A tryptophan, the only aromatic residue of the site, lay among helices carrying hydrophobic, acidic and basic side chains. The target was a bacterial sulfurtransferase of the TusA family, and the binder a nanobody. All structures and binding effects described here were computed, not measured.

Target: MSELPDAHVEWDAGRLGCGEVLVMLRSRMRRLAGGQVLKVTVRDLGAPEEMPAWCRMTRRRLLRADHPDYWIEQRQEP

Starting nanobody: QVQLQESGGGLVQPGGSLRLSCAASGTTISGSTLGWYRQAPGKERELVASILGGILILYAESVEGRFTISRDNVKNTLYLQMNSLKPEDTAMYYCRDFNNHSWGQGTQVTVSS

The two are predicted to dock like this:
């Protein structure tokens, strides 16, 4: 039985490209408390490469990547 | 189509500096979301520096304070100034336009005593 992470906020980014999504994603993630989870839907075909890379660079945990859906946990500390 | 050409790599001693260049054609880099990735042998590509929406600059913790990303809109060129280089910075460096999904050939940086 697979488990989906619980999400505190969901965001469907529509047809935005990764360039635009990453700009908005930083702002949206900053609204979350540490440990809270955003589920974002990113349909850009670059997302499988760019979303994990961004999470690693910003030290946010990528709980699940199932394109076009990504579950990202906000950092516990700044 | 969009083409990105990296240059400026080389062999340097620890503590040295290099400036990488990424000449872009087929797109205007002003306002774009761009970044520098690196890949060491046997490792995953790592995003080390980015300009989001042409304004917001972010760095990986491992390079912050040592690397500076910038651009020249007249030359349509993205730069990475790398100071205080360490052996662990040894990698092939690539520039990337996040909306165009293409990769250049990269430029090799080797930091060795």
């Amino acid at each position: 039985m697979s488990e989906l992470p619980d999400a505190h906020v969901e965001w469907d980014a529509g047809r935005l490209g990764c360039g635009e999504v990453l700009v908005m994603l930083r702002s949206r993630m900053r609204r979350l408390a540490g440990g809270q989870v955003l589920k974002v839907t990113v349909r850009d075909l670059g997302a499988p490469e760019e979303m994990p890379a961004w999470c690693r660079m910003t030290r946010r945990r990528l709980l699940r990547a199932d394109h076009p859906d990504y579950w990202i946990e906000q950092r516990q500390e700044p | 189509q969009v083409q990105l050409q990296e240059s400026g790599g080389g062999l340097v001693q620890p503590g040295g500096s290099l400036r990488l260049s990424c000449a872009a054609s087929g797109t205007t880099i002003s306002g774009s979301t761009l970044g520098w990735y690196r890949q060491a042998p046997g490792k995953e590509r790592e995003l080390v520096a980015s300009i989001l929406g042409g304004i917001l600059i972010l760095y990986a913790e491992s390079v912050e304070g040592r690397f500076t990303i910038s651009r020249d809109n007249v030359k349509n060129t993205l730069y990475l100034q790398m100071n205080s280089l360490k052996p662990e910075d040894t990698a092939m460096y690539y520039c990337r336009d996040f909306n165009n999904h293409s990769w250049g050939q990269g430029t090799q940086v080797t930091v060795s005593s």

Numbering is sequential along each chain. Replaced residues belong to the nanobody, and their partners to the target. The parent sequence is the best design at each stage.

## Candidate 1: His101Lys

His101, in CDR3, hydrogen-bonded to the target's Asp44 and rested against Gly46. With His101Lys, predicted affinity sank below that of the parent sequence. No reliable pose emerged, so the contacts could not explain why a lysine near an acid fared poorly here.

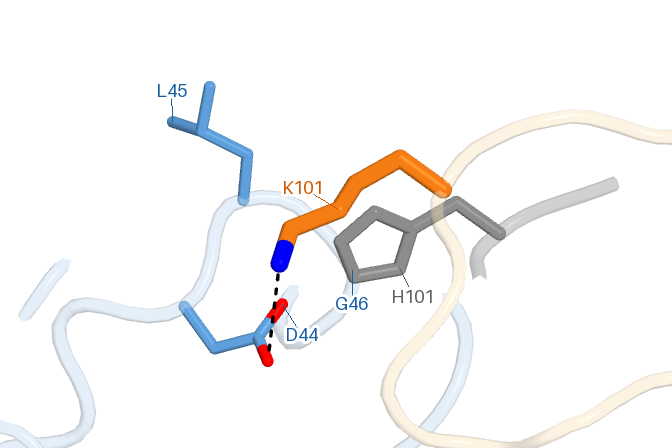
His101Lys beside Asp44, Leu45 and Gly46, with the old side chain gray, the new one orange and target residues blue. Only one of the repeated predictions is pictured each time, with dashes for its possible hydrogen bonds; the text follows the consensus of the predictions, so the two can differ.

## Candidate 2: Phe98Trp

Phe98, in CDR3, lay against Leu22 and Glu50. In the Phe98Trp variant, the modelled bond with the target was weaker. Its placement was uncertain; the larger ring may not have fitted between those residues.

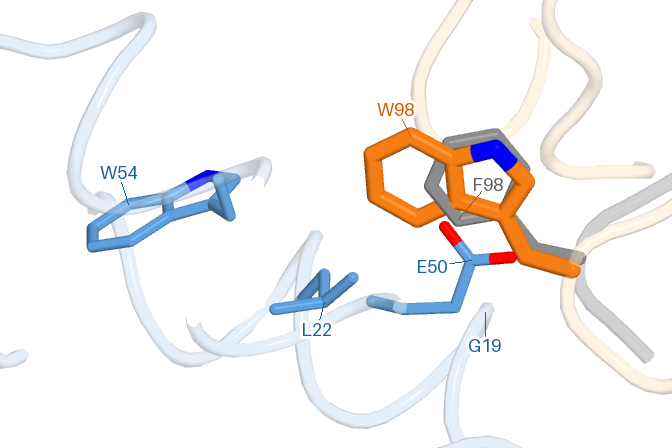
Phe98Trp with Gly19, Leu22, Glu50 and Trp54.

## Candidate 3: Asn99Lys

Asn99, in CDR3, hydrogen-bonded to Glu20 and the Gly19 backbone. Asn99Lys diminished predicted binding and left no dependable pose. A long, flexible amine perhaps could not reproduce the short amide's geometry.

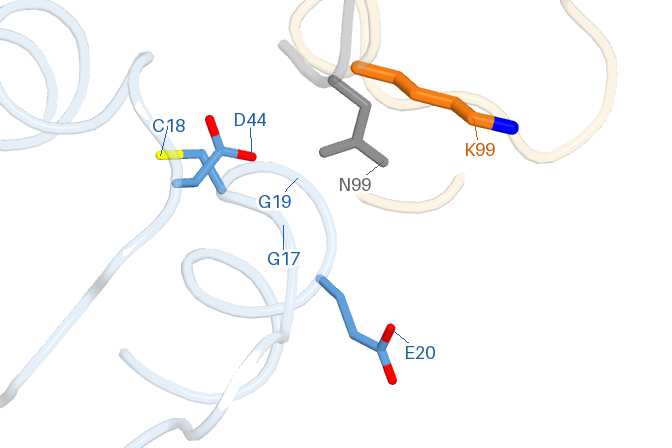
Asn99Lys near Gly19 and Glu20.

## Candidate 4: CDR1 and CDR2

Ser32Asn, Leu34Val, Leu56Pro and Leu58Glu came together. Ser32 and Leu34 had no lasting partners, while both CDR2 leucines met Arg26, and Leu58 also met Met57. Predicted affinity fell below the parent's. The pose was unresolved, and no single replacement could be blamed, although proline can distort a backbone.

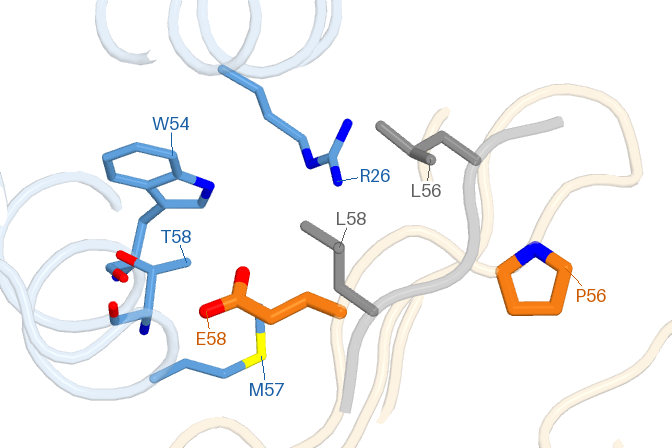
Leu58Glu and Leu56Pro laid onto the earlier pose, with Arg26, Trp54 and Met57.

## Candidate 5: Tyr59His

Tyr59, in CDR2, only grazed the target's Met57. With Tyr59His, the computed bond was about as strong as before. Histidine grazed the same residue, suggesting a peripheral position, and the nanobody's Leu52 reached Val23. The parent was retained.

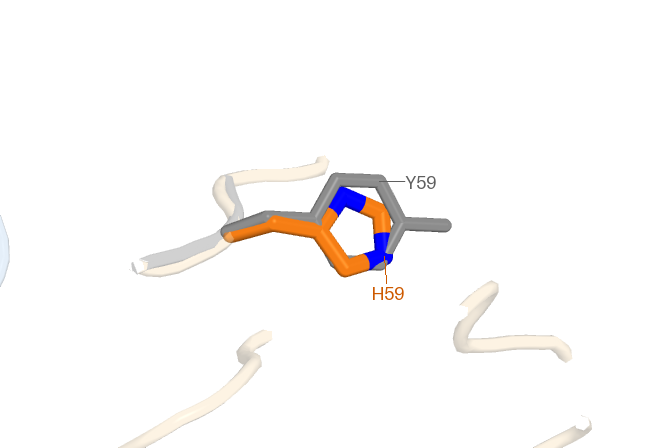
Tyr59His, with no target residue close enough to be drawn.

## Candidate 6: Asn99Ala

Asn99Ala removed the amide that bonded to Gly19 and Glu20. Predicted binding was diminished, and no pose was trustworthy. Together with the lysine result, this suggested that the amide helped to seat CDR3.

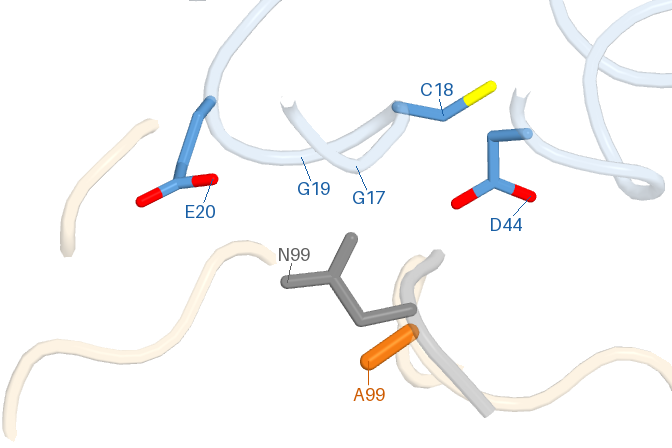
Asn99Ala near Gly19 and Glu20.

## Candidate 7: Leu58Glu

Leu58Glu was now tried alone, replacing the leucine that lay against Arg26 and Met57. Predicted affinity rose far above the parent's. The glutamate formed a salt bridge with Arg26 and a hydrogen bond to Trp54. An arginine and an indole NH both suit a carboxylate, which probably explains the gain, and the other replacements in candidate 4 had apparently masked it. This became the parent sequence.

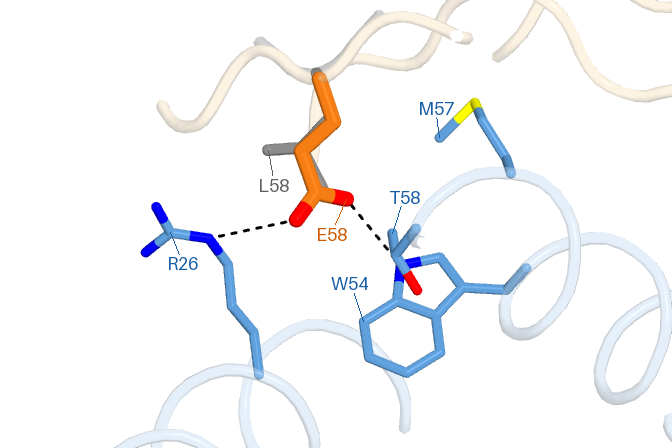
Leu58Glu with Arg26, Trp54 and Met57.

## Candidate 8: Gly53Asn

Gly53, in CDR2, brushed Val23. In the Gly53Asn variant, the modelled bond was weaker. Yet asparagine packed against Val23, and the nanobody's Glu44 paired with the target's Arg56. The contacts did not explain the loss; the loop may have needed glycine's conformational freedom.

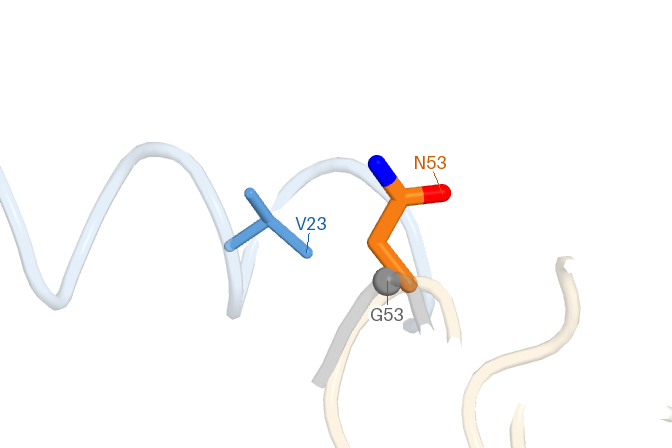
Gly53Asn beside Val23.

## Candidate 9: His101Asn

His101Asn replaced a ring that lay against Asp44 and hydrogen-bonded to it and to the Gly46 backbone. Predicted binding was greatly diminished. Only the hydrogen bond to Asp44 survived, so the shorter side chain probably reached too little of this acidic region.

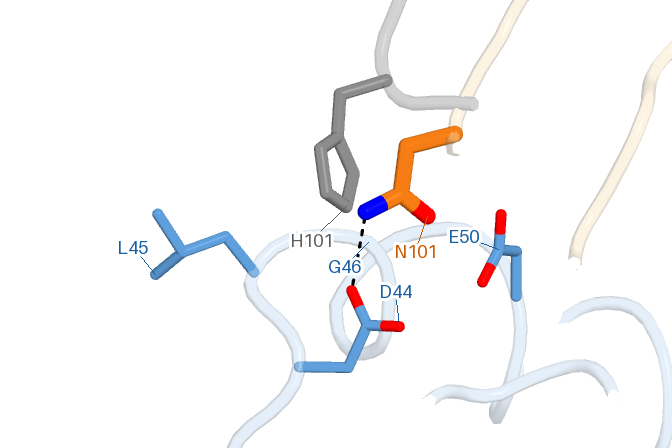
His101Asn with Asp44, Gly46 and Glu50.

## Candidate 10: CDR2 and CDR3

Ser50Val, Glu58Trp, Tyr59Met and Asn99His were combined. Ser50 and Tyr59 skimmed Met57, Glu58 held Arg26 and Trp54, and Asn99 bonded to Glu20. Predicted affinity sank far below the parent's, with no settled pose. Losing the carboxylate was a plausible cause, though not an isolated one.

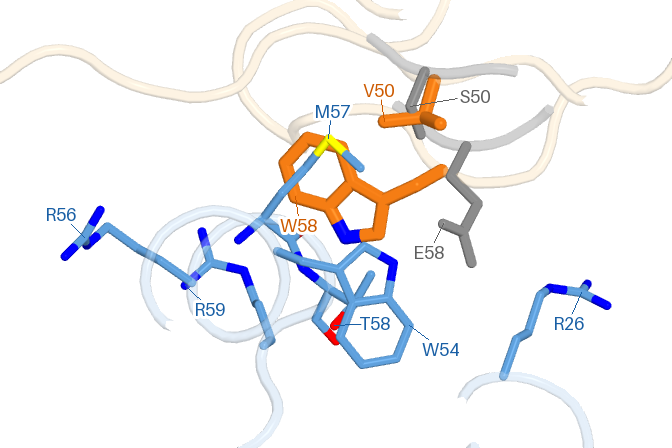
Glu58Trp and Ser50Val laid onto the earlier pose, with Arg26, Trp54 and Met57.

## Candidate 11: Gly53Arg and Phe98Ile

Gly53 brushed Val23, and Phe98 sat against Cys18, Leu22 and Glu50. With Gly53Arg and Phe98Ile, the computed bond was much weaker. Arginine packed against Val23, and isoleucine kept the ring's partners. The nanobody's Glu58 gained Met57 and its Arg96 gained Glu49, while its Tyr37 lost Ala53. These shifts explained little, but both positions had already proved sensitive to replacement.

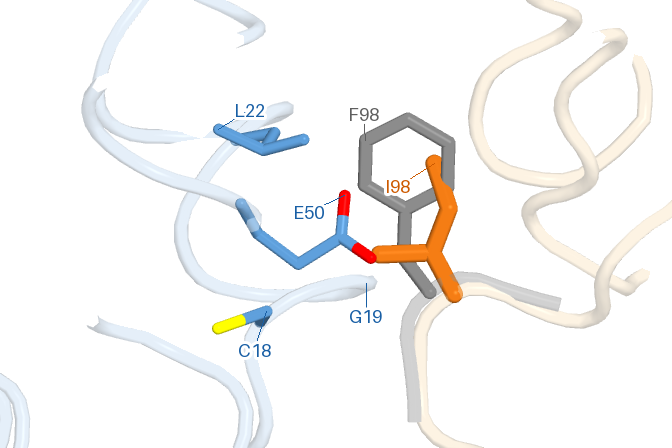
Phe98Ile with Cys18, Leu22 and Glu50.

## Candidate 12: CDR1 and CDR2

This candidate carried Thr33Tyr, Leu52Glu, Leu56Asp and Glu58Leu. Thr33 rested on Gly19 and bonded to its backbone, Leu52 met Leu22 and Arg26, Leu56 grazed Arg26, and Glu58 held Arg26 and Trp54. Predicted binding was greatly diminished, and the pose was indeterminate. Acids elsewhere near Arg26 apparently did not compensate for Glu58, although the bulky tyrosine might also have interfered.

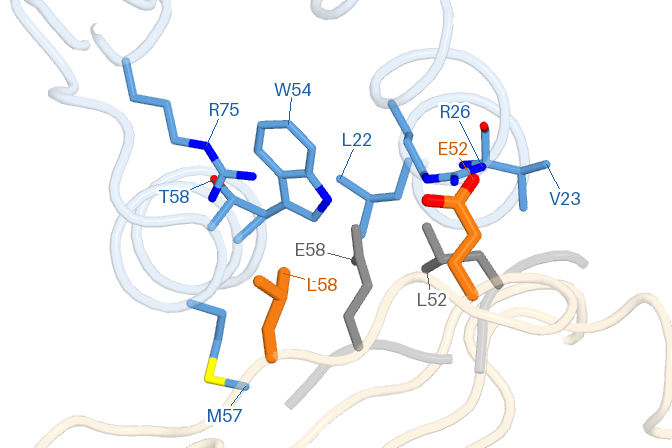
Glu58Leu and Leu52Glu with Leu22, Arg26 and Trp54.

## Candidate 13: Thr33Ser and Leu52Met

Thr33Ser altered the CDR1 residue on Gly19, and Leu52Met the CDR2 residue on Leu22 and Arg26. Predicted affinity dropped below the parent's. Serine kept threonine's contacts, while methionine exchanged Arg26 for Val23. Leucine's branched shape may have fitted better, but the replacements were not separated.

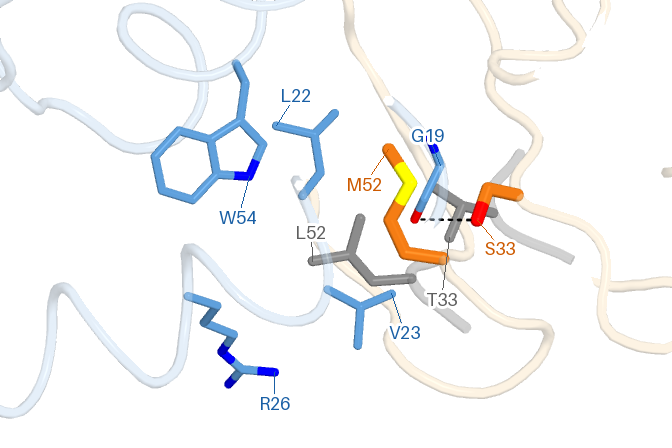
Leu52Met and Thr33Ser with Gly19, Leu22, Val23 and Arg26.

## Candidate 14: Ser50Thr and Leu56Ile

In CDR2, Ser50 hardly reached Met57, and Leu56 hardly reached Arg26. With Ser50Thr and Leu56Ile, the modelled bond was stronger. Both new side chains packed against those partners, and the nanobody's Leu47 gained Trp54. The added methyl and shifted branch probably filled small gaps, and the pair was carried forward.

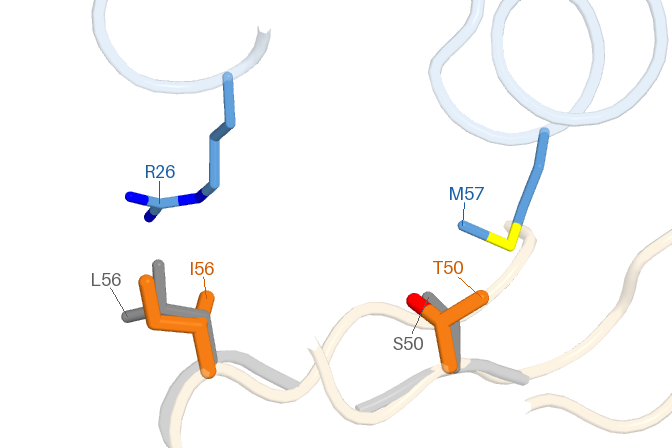
Leu56Ile and Ser50Thr with Arg26 and Met57.

## Candidate 15: CDR2 and CDR3

Ile57Thr, Tyr59Leu, Arg96Lys and His101Lys were introduced together. Ile57 had no stable partner, Tyr59 grazed Met57, Arg96 paired with Glu50, and His101 engaged Asp44, Leu45 and Gly46. Predicted binding was enhanced, and this became the parent sequence.

Lys96 bridged Glu49 and Glu50, and Lys101 bridged Asp44 and Glu50, while Thr57 and Leu59 remained peripheral. The nanobody's Tyr37 gained a hydrogen bond and packing with Glu49, but its Leu47, Phe98 and Asn99 lost Trp54, Cys18 and Glu20, respectively. Better pairing with the acidic cluster was a likely reason, though Lys101 alone had fared poorly in the starting design.

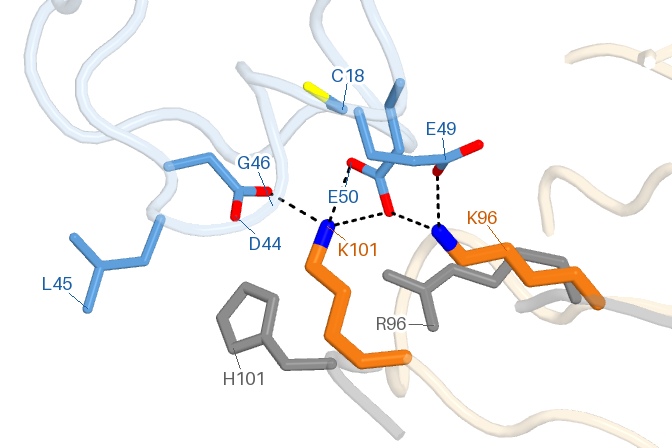
His101Lys and Arg96Lys with Asp44, Glu49 and Glu50.

## Candidate 16: Leu52Trp

Leu52 nestled against Leu22, Val23 and Arg26. With Leu52Trp, predicted affinity sank far below the parent's. Tryptophan kept only Val23, and the nanobody's Tyr37 and Lys96 both lost Glu49. The large ring probably displaced the nanobody enough to disturb distant contacts.

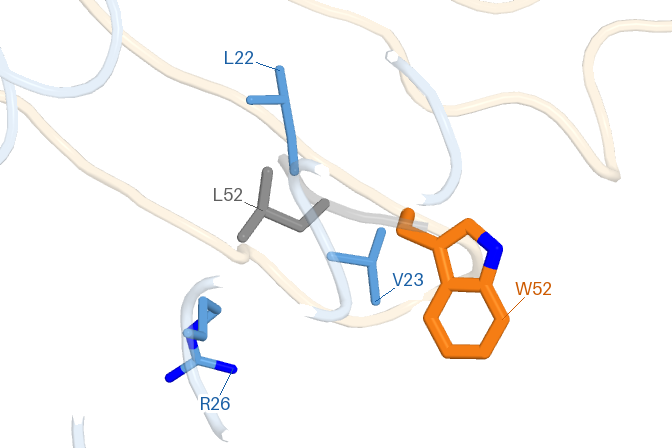
Leu52Trp with Leu22, Val23 and Arg26.

## Candidate 17: Lys101His

Lys101His restored histidine where lysine had bridged Asp44 and Glu50. The computed bond was about as strong as the parent's. Histidine hydrogen-bonded to both acids and touched Gly46, suggesting that either donor served here and that Lys101 was not essential to candidate 15's gain. The parent was retained.

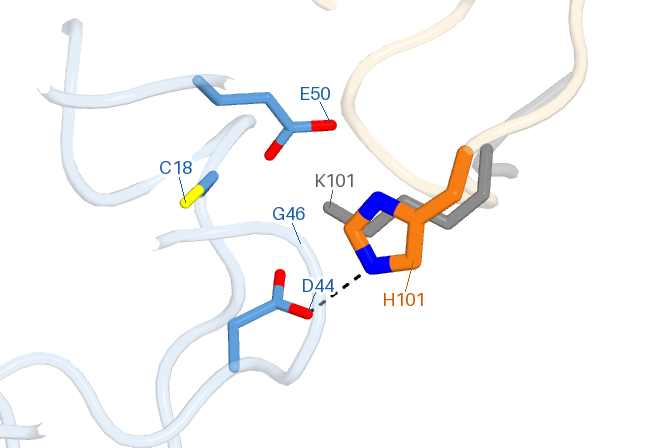
Lys101His with Asp44, Gly46 and Glu50.

## Candidate 18: Leu59Val

Leu59Val shortened a side chain that only skimmed Met57. Predicted binding was essentially preserved. Valine made the same glancing contact, as expected at the edge of an interface, and the parent was kept.

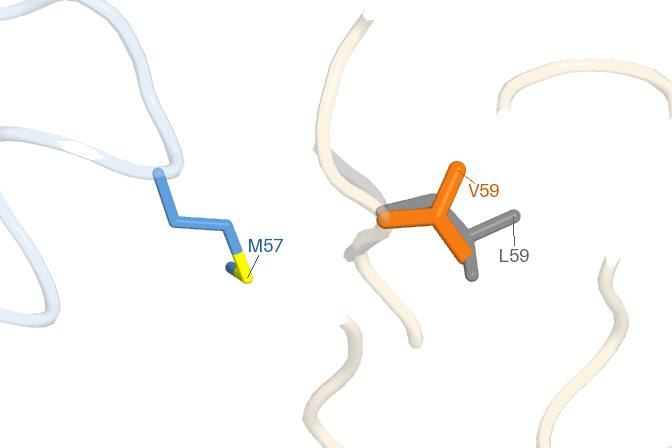
Leu59Val beside Met57.

## What the target favored

The best design was candidate 15, carrying Ser50Thr, Leu56Ile, Ile57Thr, Leu58Glu, Tyr59Leu, Arg96Lys and His101Lys. It had a confidently modelled interface and was predicted to bind far better than the starting nanobody.

Final nanobody: QVQLQESGGGLVQPGGSLRLSCAASGTTISGSTLGWYRQAPGKERELVATILGGIITELAESVEGRFTISRDNVKNTLYLQMNSLKPEDTAMYYCKDFNNKSWGQGTQVTVSS

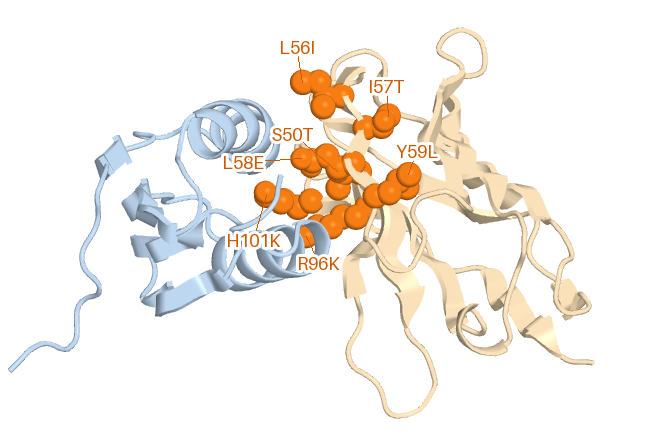
The final complex, target pale blue and nanobody pale orange, with side chains differing from the start as orange spheres.

Above all, the predictions favored glutamate at nanobody position 58, facing the target's Arg26 and Trp54. Against the acidic Asp44, Glu49 and Glu50, they favored lysine at 96, within a group of replacements, and lysine or histidine at 101. They also favored closely fitting side chains: Leu52 and Phe98 on the target's Leu22, Thr33 on Gly19, and the pair Thr50 and Ile56 on Met57 and Arg26. The nanobody's framework residues Tyr37, Leu47 and Glu61 completed the interface, while position 59 tolerated variety.

The predictions argued against tryptophan at 52 or 98, asparagine at 101, and replacing the nanobody's Gly53 or Asn99.